Q: The target is a cytochrome b5 heme-binding domain-containing protein from Actinomycetes: MGYTMDQVKANNTSASCWTVIDNNVYNLTNWISSHPGGAGAIRSLCGVDGTSSFKAQHANQSNPASRLSSYLLGPLSR

The starting minibinder is: YPPEYYETKEEATRAVERREPRLKRAFVERLGPESAKYFPEFREALIQIVYDRYGESEIEASADDYLENLAEDKRAAAAAEAAGLPYEPF

Folding the sequences together gives this model.
């Protein structure tokens, strides 16, 4: 099931936070609520394509998105 | 009156470029001089933020919010280290 960038942009708050990483859409709302004090960067990426920010922070990690798999909604539809 | 969003990423890029000296100064002031090497990544993320968000036309306000969020994460990482606790950033 695909998601559009317009749908991602509509979820642009910490209470309903979606972002895009490598053409995959994630709902990170529950990640934010479970990481008080460590969710600042994510709150800035709600509703935006966060690929470049995420990759810059995790450039040397072999499987950086593995912790996000449970938040995966599906692929971004162009 | 001001636009509610940028129509192209090039417009957002140009708007950020016009403000870059002030943005870099604010970045270093909030996050420390050792962080200056990460300014290019901050700049690219900020361009994406201002381009992707409908209704947002004030780059300096968006940058201030993003910098405050990053500073909060830096403080949280320092507190976890001081307490000997694990820290899982995004």
């Amino acid at each position: 099931m695909g998601y559009t960038m317009d749908q991602v942009k509509a979820n642009n708050t910490s209470a309903s936070c979606w972002t895009v990483i490598d053409n995959n859409v994630y709902n990170l709302t529950n990640w934010i609520s479970s990481h008080p004090g460590g969710a600042g960067a994510i709150r800035s990426l709600c509703g935006v394509d966060g690929t470049s920010s995420f990759k810059a922070q995790h450039a040397n990690q072999s499987n950086p998105a593995s912790r996000l798999s449970s938040y995966l909604l599906g692929p971004l539809s162009r | 009156y001001p636009p509610e969003y940028y129509e192209t990423k090039e417009e957002a890029t140009r708007a950020v470029e016009r403000r870059e000296p002030r943005l870099k100064r604010a970045f270093v002031e909030r996050l420390g001089p050792e962080s200056a090497k990460y300014f290019p990544e901050f700049r690219e993320a900020l361009i994406q933020i201002v381009y992707d968000r409908y209704g947002e036309s004030e780059i300096e306000a968006s940058a201030d919010d993003y910098l405050e969020n990053l500073a909060e994460d830096k403080r949280a990482a320092a507190a976890a280290e001081a307490a000997g606790l694990p820290y899982e950033p995004f």

A: All structures and effects here are computed, and none is confirmed by experiment.

Q: How would binding shift with E41R/R53K/A76V/E88K? Binder E41 touches target A56, R53 hydrogen-bonds to the target backbone at S44 and C46, A76 touches target G37, and E88 forms a salt bridge with target R67.

A: It would likely weaken sharply, with no reliable complex predicted. Lysine at 88 may repel target R67, and lysine at 53 offers fewer hydrogen-bond donors than arginine.

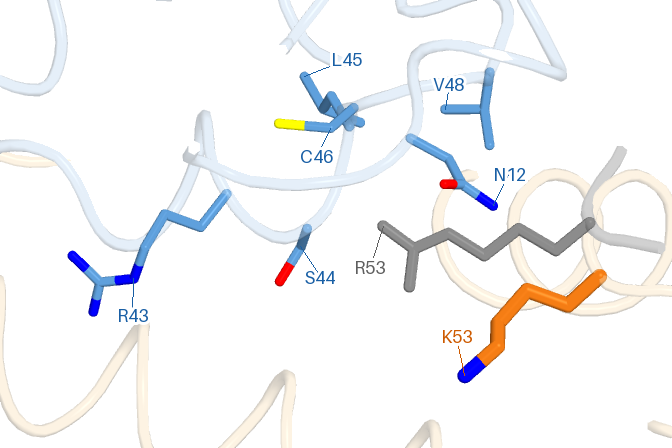
R53K overlaid on the parent's pose near target S44, C46 and V48, with the old side chain gray, the new orange and the target blue. The close-ups each come from a single predicted structure, whose polar contacts are dashed; a bond that most other predictions lack is treated as absent in the text.

Q: Assess whether I49F/D52R/Y87F/F90L damages binding. In order, the old residues touch target S44, V48 and D49, G38, and a hydrophobic pocket including I42, F54 and L68.

A: It does; predicted binding suffers badly, leaving no dependable pose. Arginine probably cannot replace aspartate's hydrogen bond to the target D49 backbone.

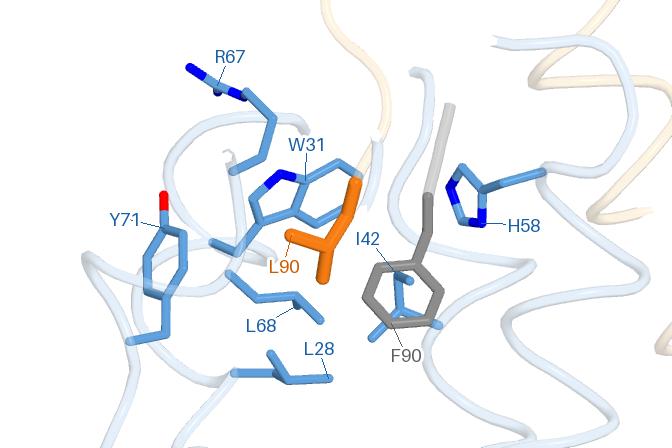
F90L among target L28, W31, I42 and L68.

Q: What is the expected affinity change for N69Q/E72Q/Y87R/F90A? Binder N69 hydrogen-bonds to target R43 and S44, E72 pairs with that arginine, Y87 touches target G38, and F90 fills the pocket.

A: A large decrease, with no clear docking. Alanine would leave the pocket mostly empty, and glutamine at 72 cannot form a salt bridge.

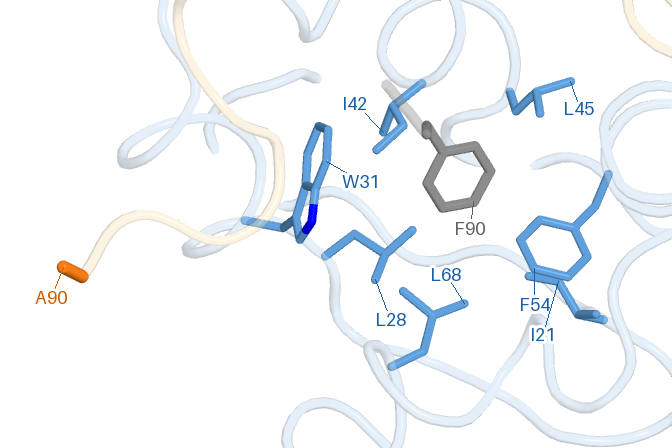
F90A overlaid on the parent's pose among target I42, F54 and L68.

Q: Rate Y38F/Y54K/E81K/P89S for affinity. Binder Y54 touches target K9, and P89's backbone hydrogen-bonds to target R67; the others make no lasting contact.

A: Null, most likely, so the parent stays. Binder K54 sits near the like-charged target K9, S89 grazes target W31 and G38, and N69 loses its bond to target R43. These changes appear tolerable together.

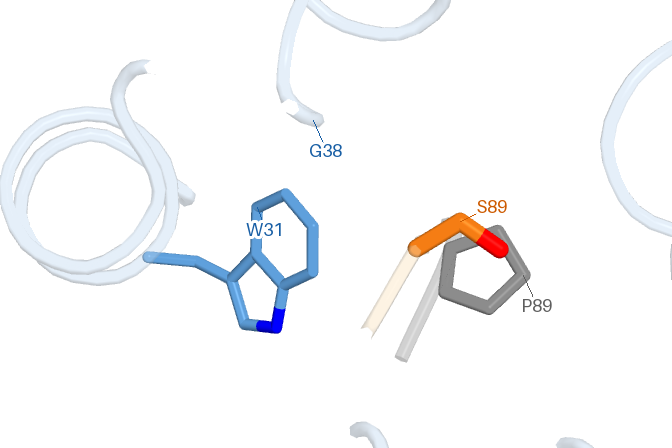
P89S beside target W31 and G38.

Q: How would binding shift with Q48H/D52R/R53Y/E88L? Binder Q48, D52 and R53 meet the target's S44–D49 stretch, and E88 pairs with target R67.

A: It would likely weaken greatly, and no convincing complex forms. Losing backbone hydrogen bonds and a salt bridge together could explain it.

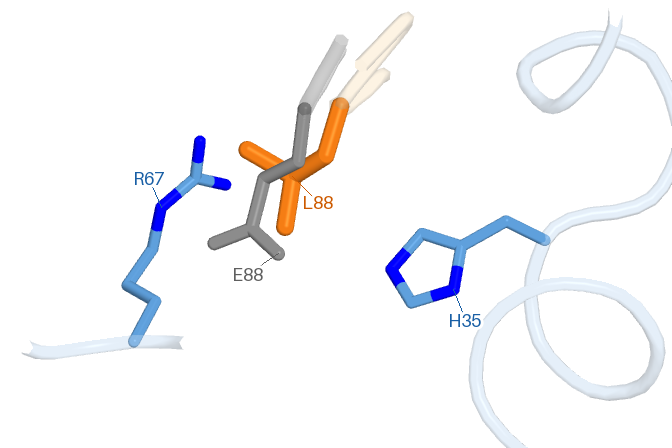
E88L overlaid on the parent's pose near target H35 and R67.

Q: Assess whether I49D/R53Q/E72N/A76N damages binding. The old residues contact target S44, the S44 and C46 backbone, R43 and G37, respectively.

A: It does, severely, in the prediction, and the pose is uncertain. Aspartate puts charge at a packing position, while asparagine at 72 gives up the salt bridge.

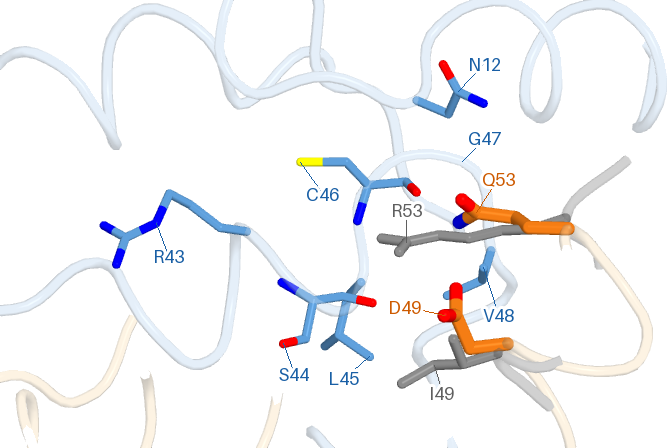
R53Q and I49D overlaid on the parent's pose near target S44, C46 and V48.

Q: What is the expected affinity change for I49H/R53W/E88S/F90R? Binder I49 and R53 meet target S44, E88 pairs with target R67, and F90 occupies the pocket.

A: A steep decrease, without a trustworthy pose. Burying arginine among hydrophobic side chains is one plausible cost.

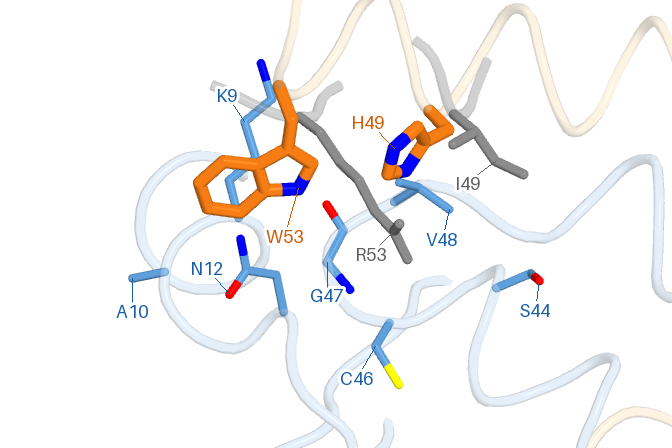
R53W and I49H overlaid on the parent's pose near target S44, C46 and V48.

Q: Rate Y38Q/E41L/P89L/F90M for affinity. Binder Y38 has no steady contact, E41 touches target A56, P89 bonds to target R67, and F90 sits in the pocket.

A: Positive, most likely, and this becomes the parent. Binder L41 keeps target A56, L89 adds target H58, and M90 nestles against target W31, I42, R67, L68 and Y71. Leucine may suit the nonpolar alanine, and flexible methionine the pocket, but neither is isolated.

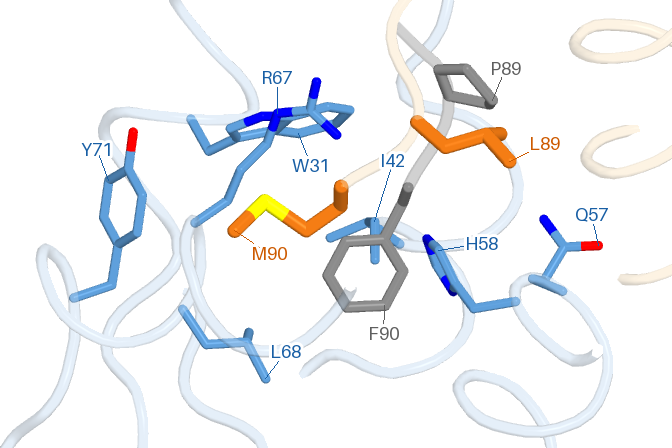
F90M and P89L near target W31, I42, H58 and R67.

Q: How would binding shift with Y6F/T13E/E58S/Y87F? Only binder Y87 reaches the target, brushing G38.

A: It would probably strengthen, so these substitutions carry forward. Binder F87 and D73 now rest on target G38, D73 gains a bond to the target A39 backbone, and E88 contacts target H35. The interface may seat more snugly, though the distant substitutions could contribute.

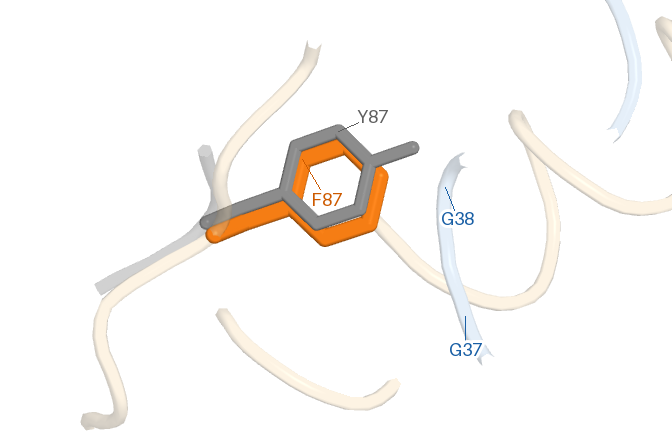
Y87F beside target G37 and G38.

Q: Assess whether Q48E/F87V/L89M damages binding. Binder Q48 touches target D49, while F87 and L89 lie against target G38.

A: It does; predicted binding falls heavily, with no settled pose. Glutamate may repel target D49, and valine may be too short to cover the glycine.

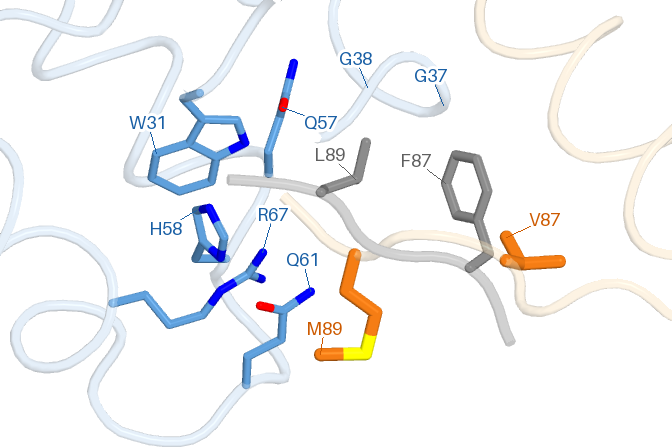
L89M and F87V near target G38, H58 and R67.

Q: What is the expected affinity change for E44I/Q48H/I49V/D73P? The first three touch target S52 (lightly), D49 and L45; binder D73 hydrogen-bonds to the target's A39–A41 backbone.

A: A large decrease, and docking is unresolved. Proline cannot accept those bonds with its side chain and may distort the binder's third helix.

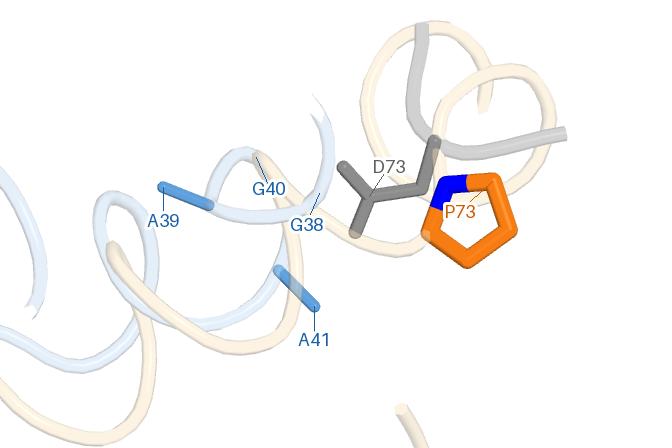
D73P overlaid on the parent's pose beside target G38–A41.

Q: Rate D52N/R53D/A76L for affinity. Binder D52 and R53 bond to the target backbone at D49 and S44, and A76 touches target G37.

A: Strongly negative, most likely, with no reliable complex. Aspartate cannot donate arginine's hydrogen bond, and leucine may crowd the glycine.

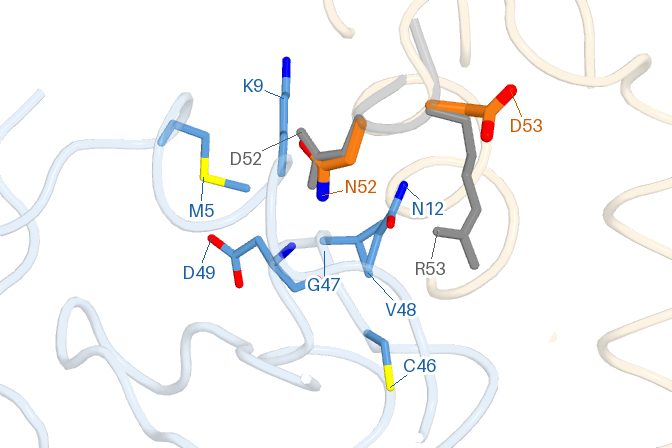
D52N and R53D overlaid on the parent's pose near target C46, V48 and D49.

Q: How would binding shift with L41P/A45M/L89I/M90Y? In order, the old residues contact target A56, S53, G38 and R67, and the pocket.

A: It would likely weaken greatly. Binder Y90 shifts toward target S53 and F54, M45 reaches target L45 and G50, and I89 only skims target H58. Binder Y66 loses its bond to target S53, suggesting that the added bulk displaces useful contacts.

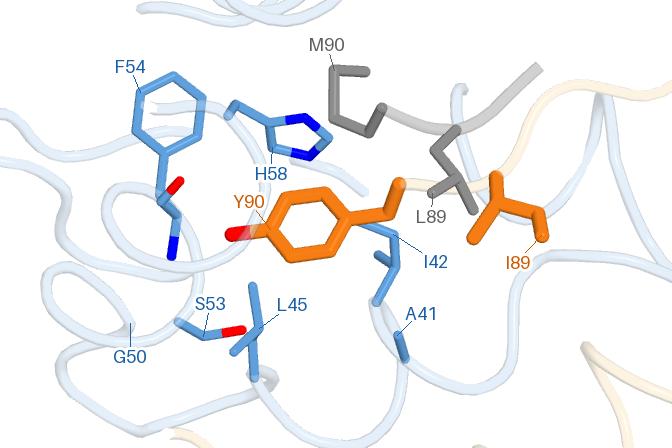
M90Y and L89I near target I42, S53, F54 and H58.

Q: Assess whether E44K/Y66L/L89F/M90L damages binding. Binder E44 grazes target S52, Y66 hydrogen-bonds to target S53, L89 touches target G38, and M90 fills the pocket.

A: It does; modelled binding drops sharply, with no clear pose. Leucine lacks Y66's hydroxyl and may fit the pocket less well than methionine.

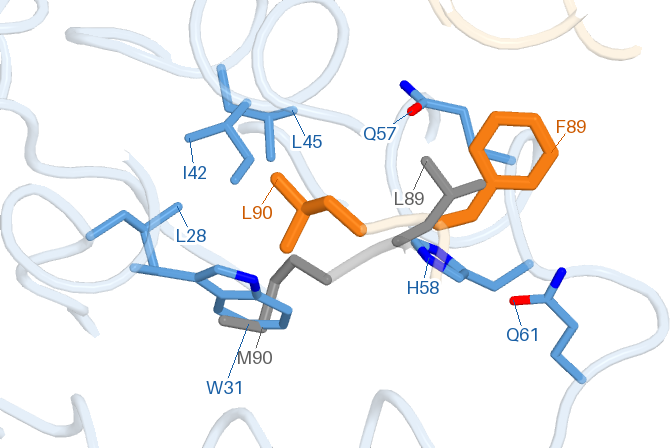
M90L and L89F near target W31, I42 and H58.

Q: What is the expected affinity change for D65R/A80Y/L89P/M90F? Binder D65 brushes target S44, A80 has no steady contact, L89 touches target G38, and M90 reaches target Y71 in the pocket.

A: A decrease. Binder R65 and Y80 only graze the target, P89 loses target G38, and F90 trades target Y71 for F54. This fits a preference for leucine and methionine in the tail, without proving it.

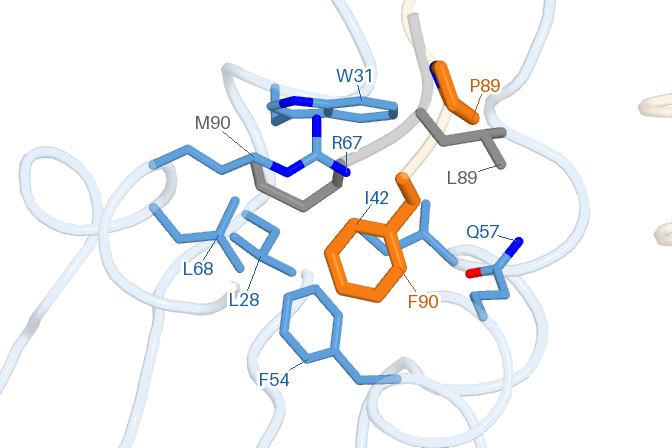
M90F and L89P near target W31, I42, F54 and R67.

Q: Rate N69E/E88D/M90F for affinity. Binder N69 hydrogen-bonds to target G40, R43 and S44, E88 engages target H35 and R67, and M90 occupies the pocket.

A: Very negative, most likely, with no dependable docking. Phenylalanine fits the pocket in other designs, so suspicion falls on the lost amide at 69 or the shorter acid at 88.

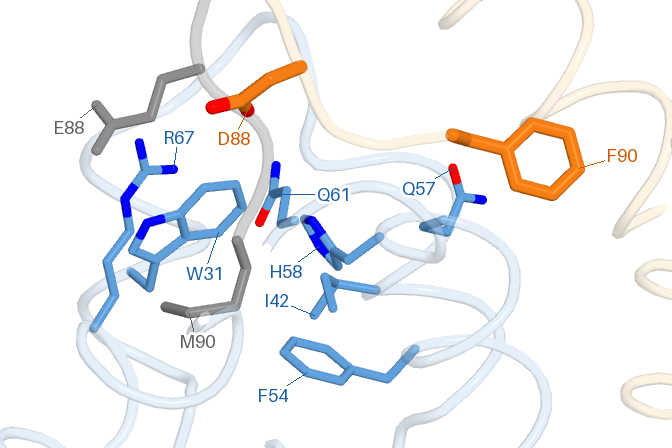
M90F and E88D overlaid on the parent's pose near target W31, H58 and R67.

Q: How would binding shift with A12V/P40E/Y54S? None of these binder residues steadily touches the target in the parent.

A: It would probably strengthen, making this the parent. The new residues gain no steady contact, and binder E88 loses some packing against target H35, so the contacts leave the improvement unexplained.

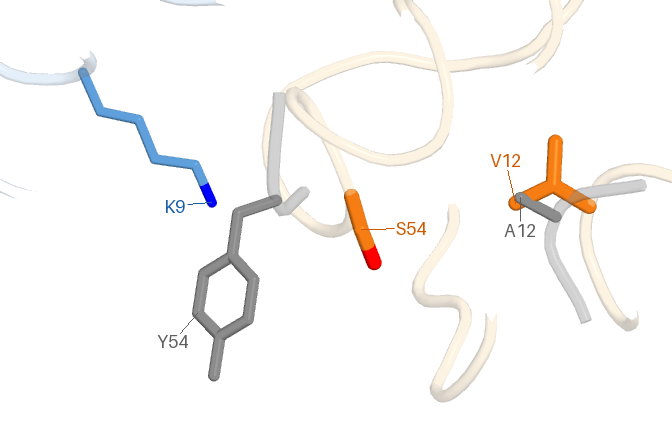
Y54S and A12V with target K9.

Q: Assess whether A45Q/D52N/D65N damages binding. Binder A45 touches target S52 and S53, D52 bonds to the target D49 backbone, and D65 bonds to target S44.

A: It does; predicted binding suffers greatly, with no credible pose. Glutamine may crowd the serines, and neutral asparagines may accept hydrogen bonds less strongly.

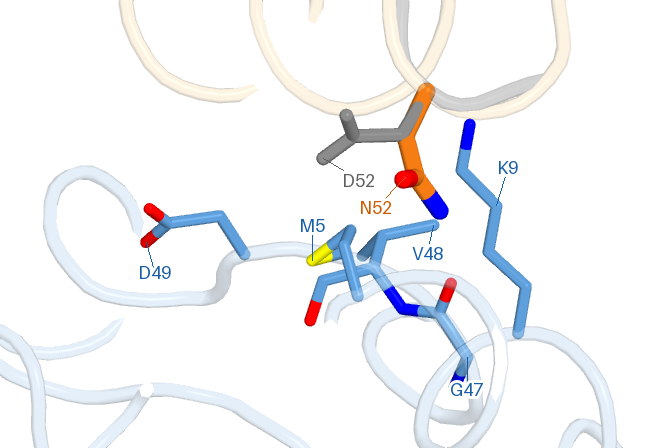
D52N overlaid on the parent's pose near target V48 and D49.

Q: Which design is best overall?

A: The one that adds A12V/P40E/Y54S to Y38Q/E41L/P89L/F90M and Y6F/T13E/E58S/Y87F, predicted to bind far better than the start: YPPEYFETKEEVERAVERREPRLKRAFVERLGPESAKQFELFREALIQIVYDRSGESSIEASADDYLENLAEDKRAAAAAEAAGLPFELM

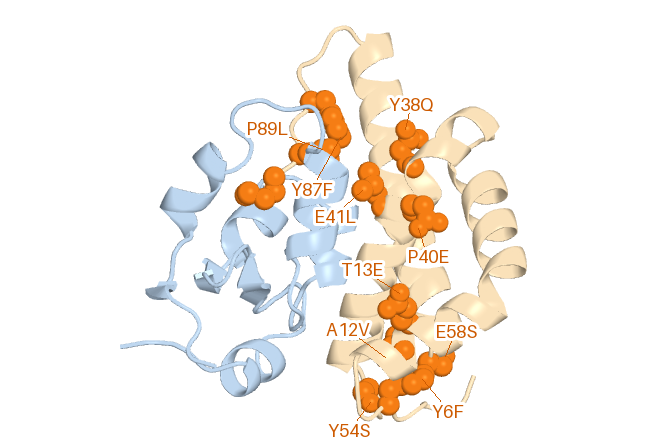
The final complex, with the target pale blue, the binder pale orange and substituted side chains as orange spheres.

Q: What does this target want from a binder?

A: The predictions favor a hydrophobic tail, with binder M90 in the pocket of target L28, W31, I42, L68 and Y71, and F87 and L89 covering target G38. Between those two, E88 meets target H35 and R67.

On the binder's third helix, they favor D73 against the target's A39–A41 backbone, acidic E72 beside target R43, and hydrogen-bonding D65, Y66 and N69 near target S44 and S53. On the second, D52 and R53 grip the target backbone, while L41 and I49 supply nonpolar packing.

They disfavor bulk at binder A45 and A76, proline in the contact helices, charge in the pocket, and like charges facing target D49 or R67. Because substitutions always come in groups, each individual preference remains an inference.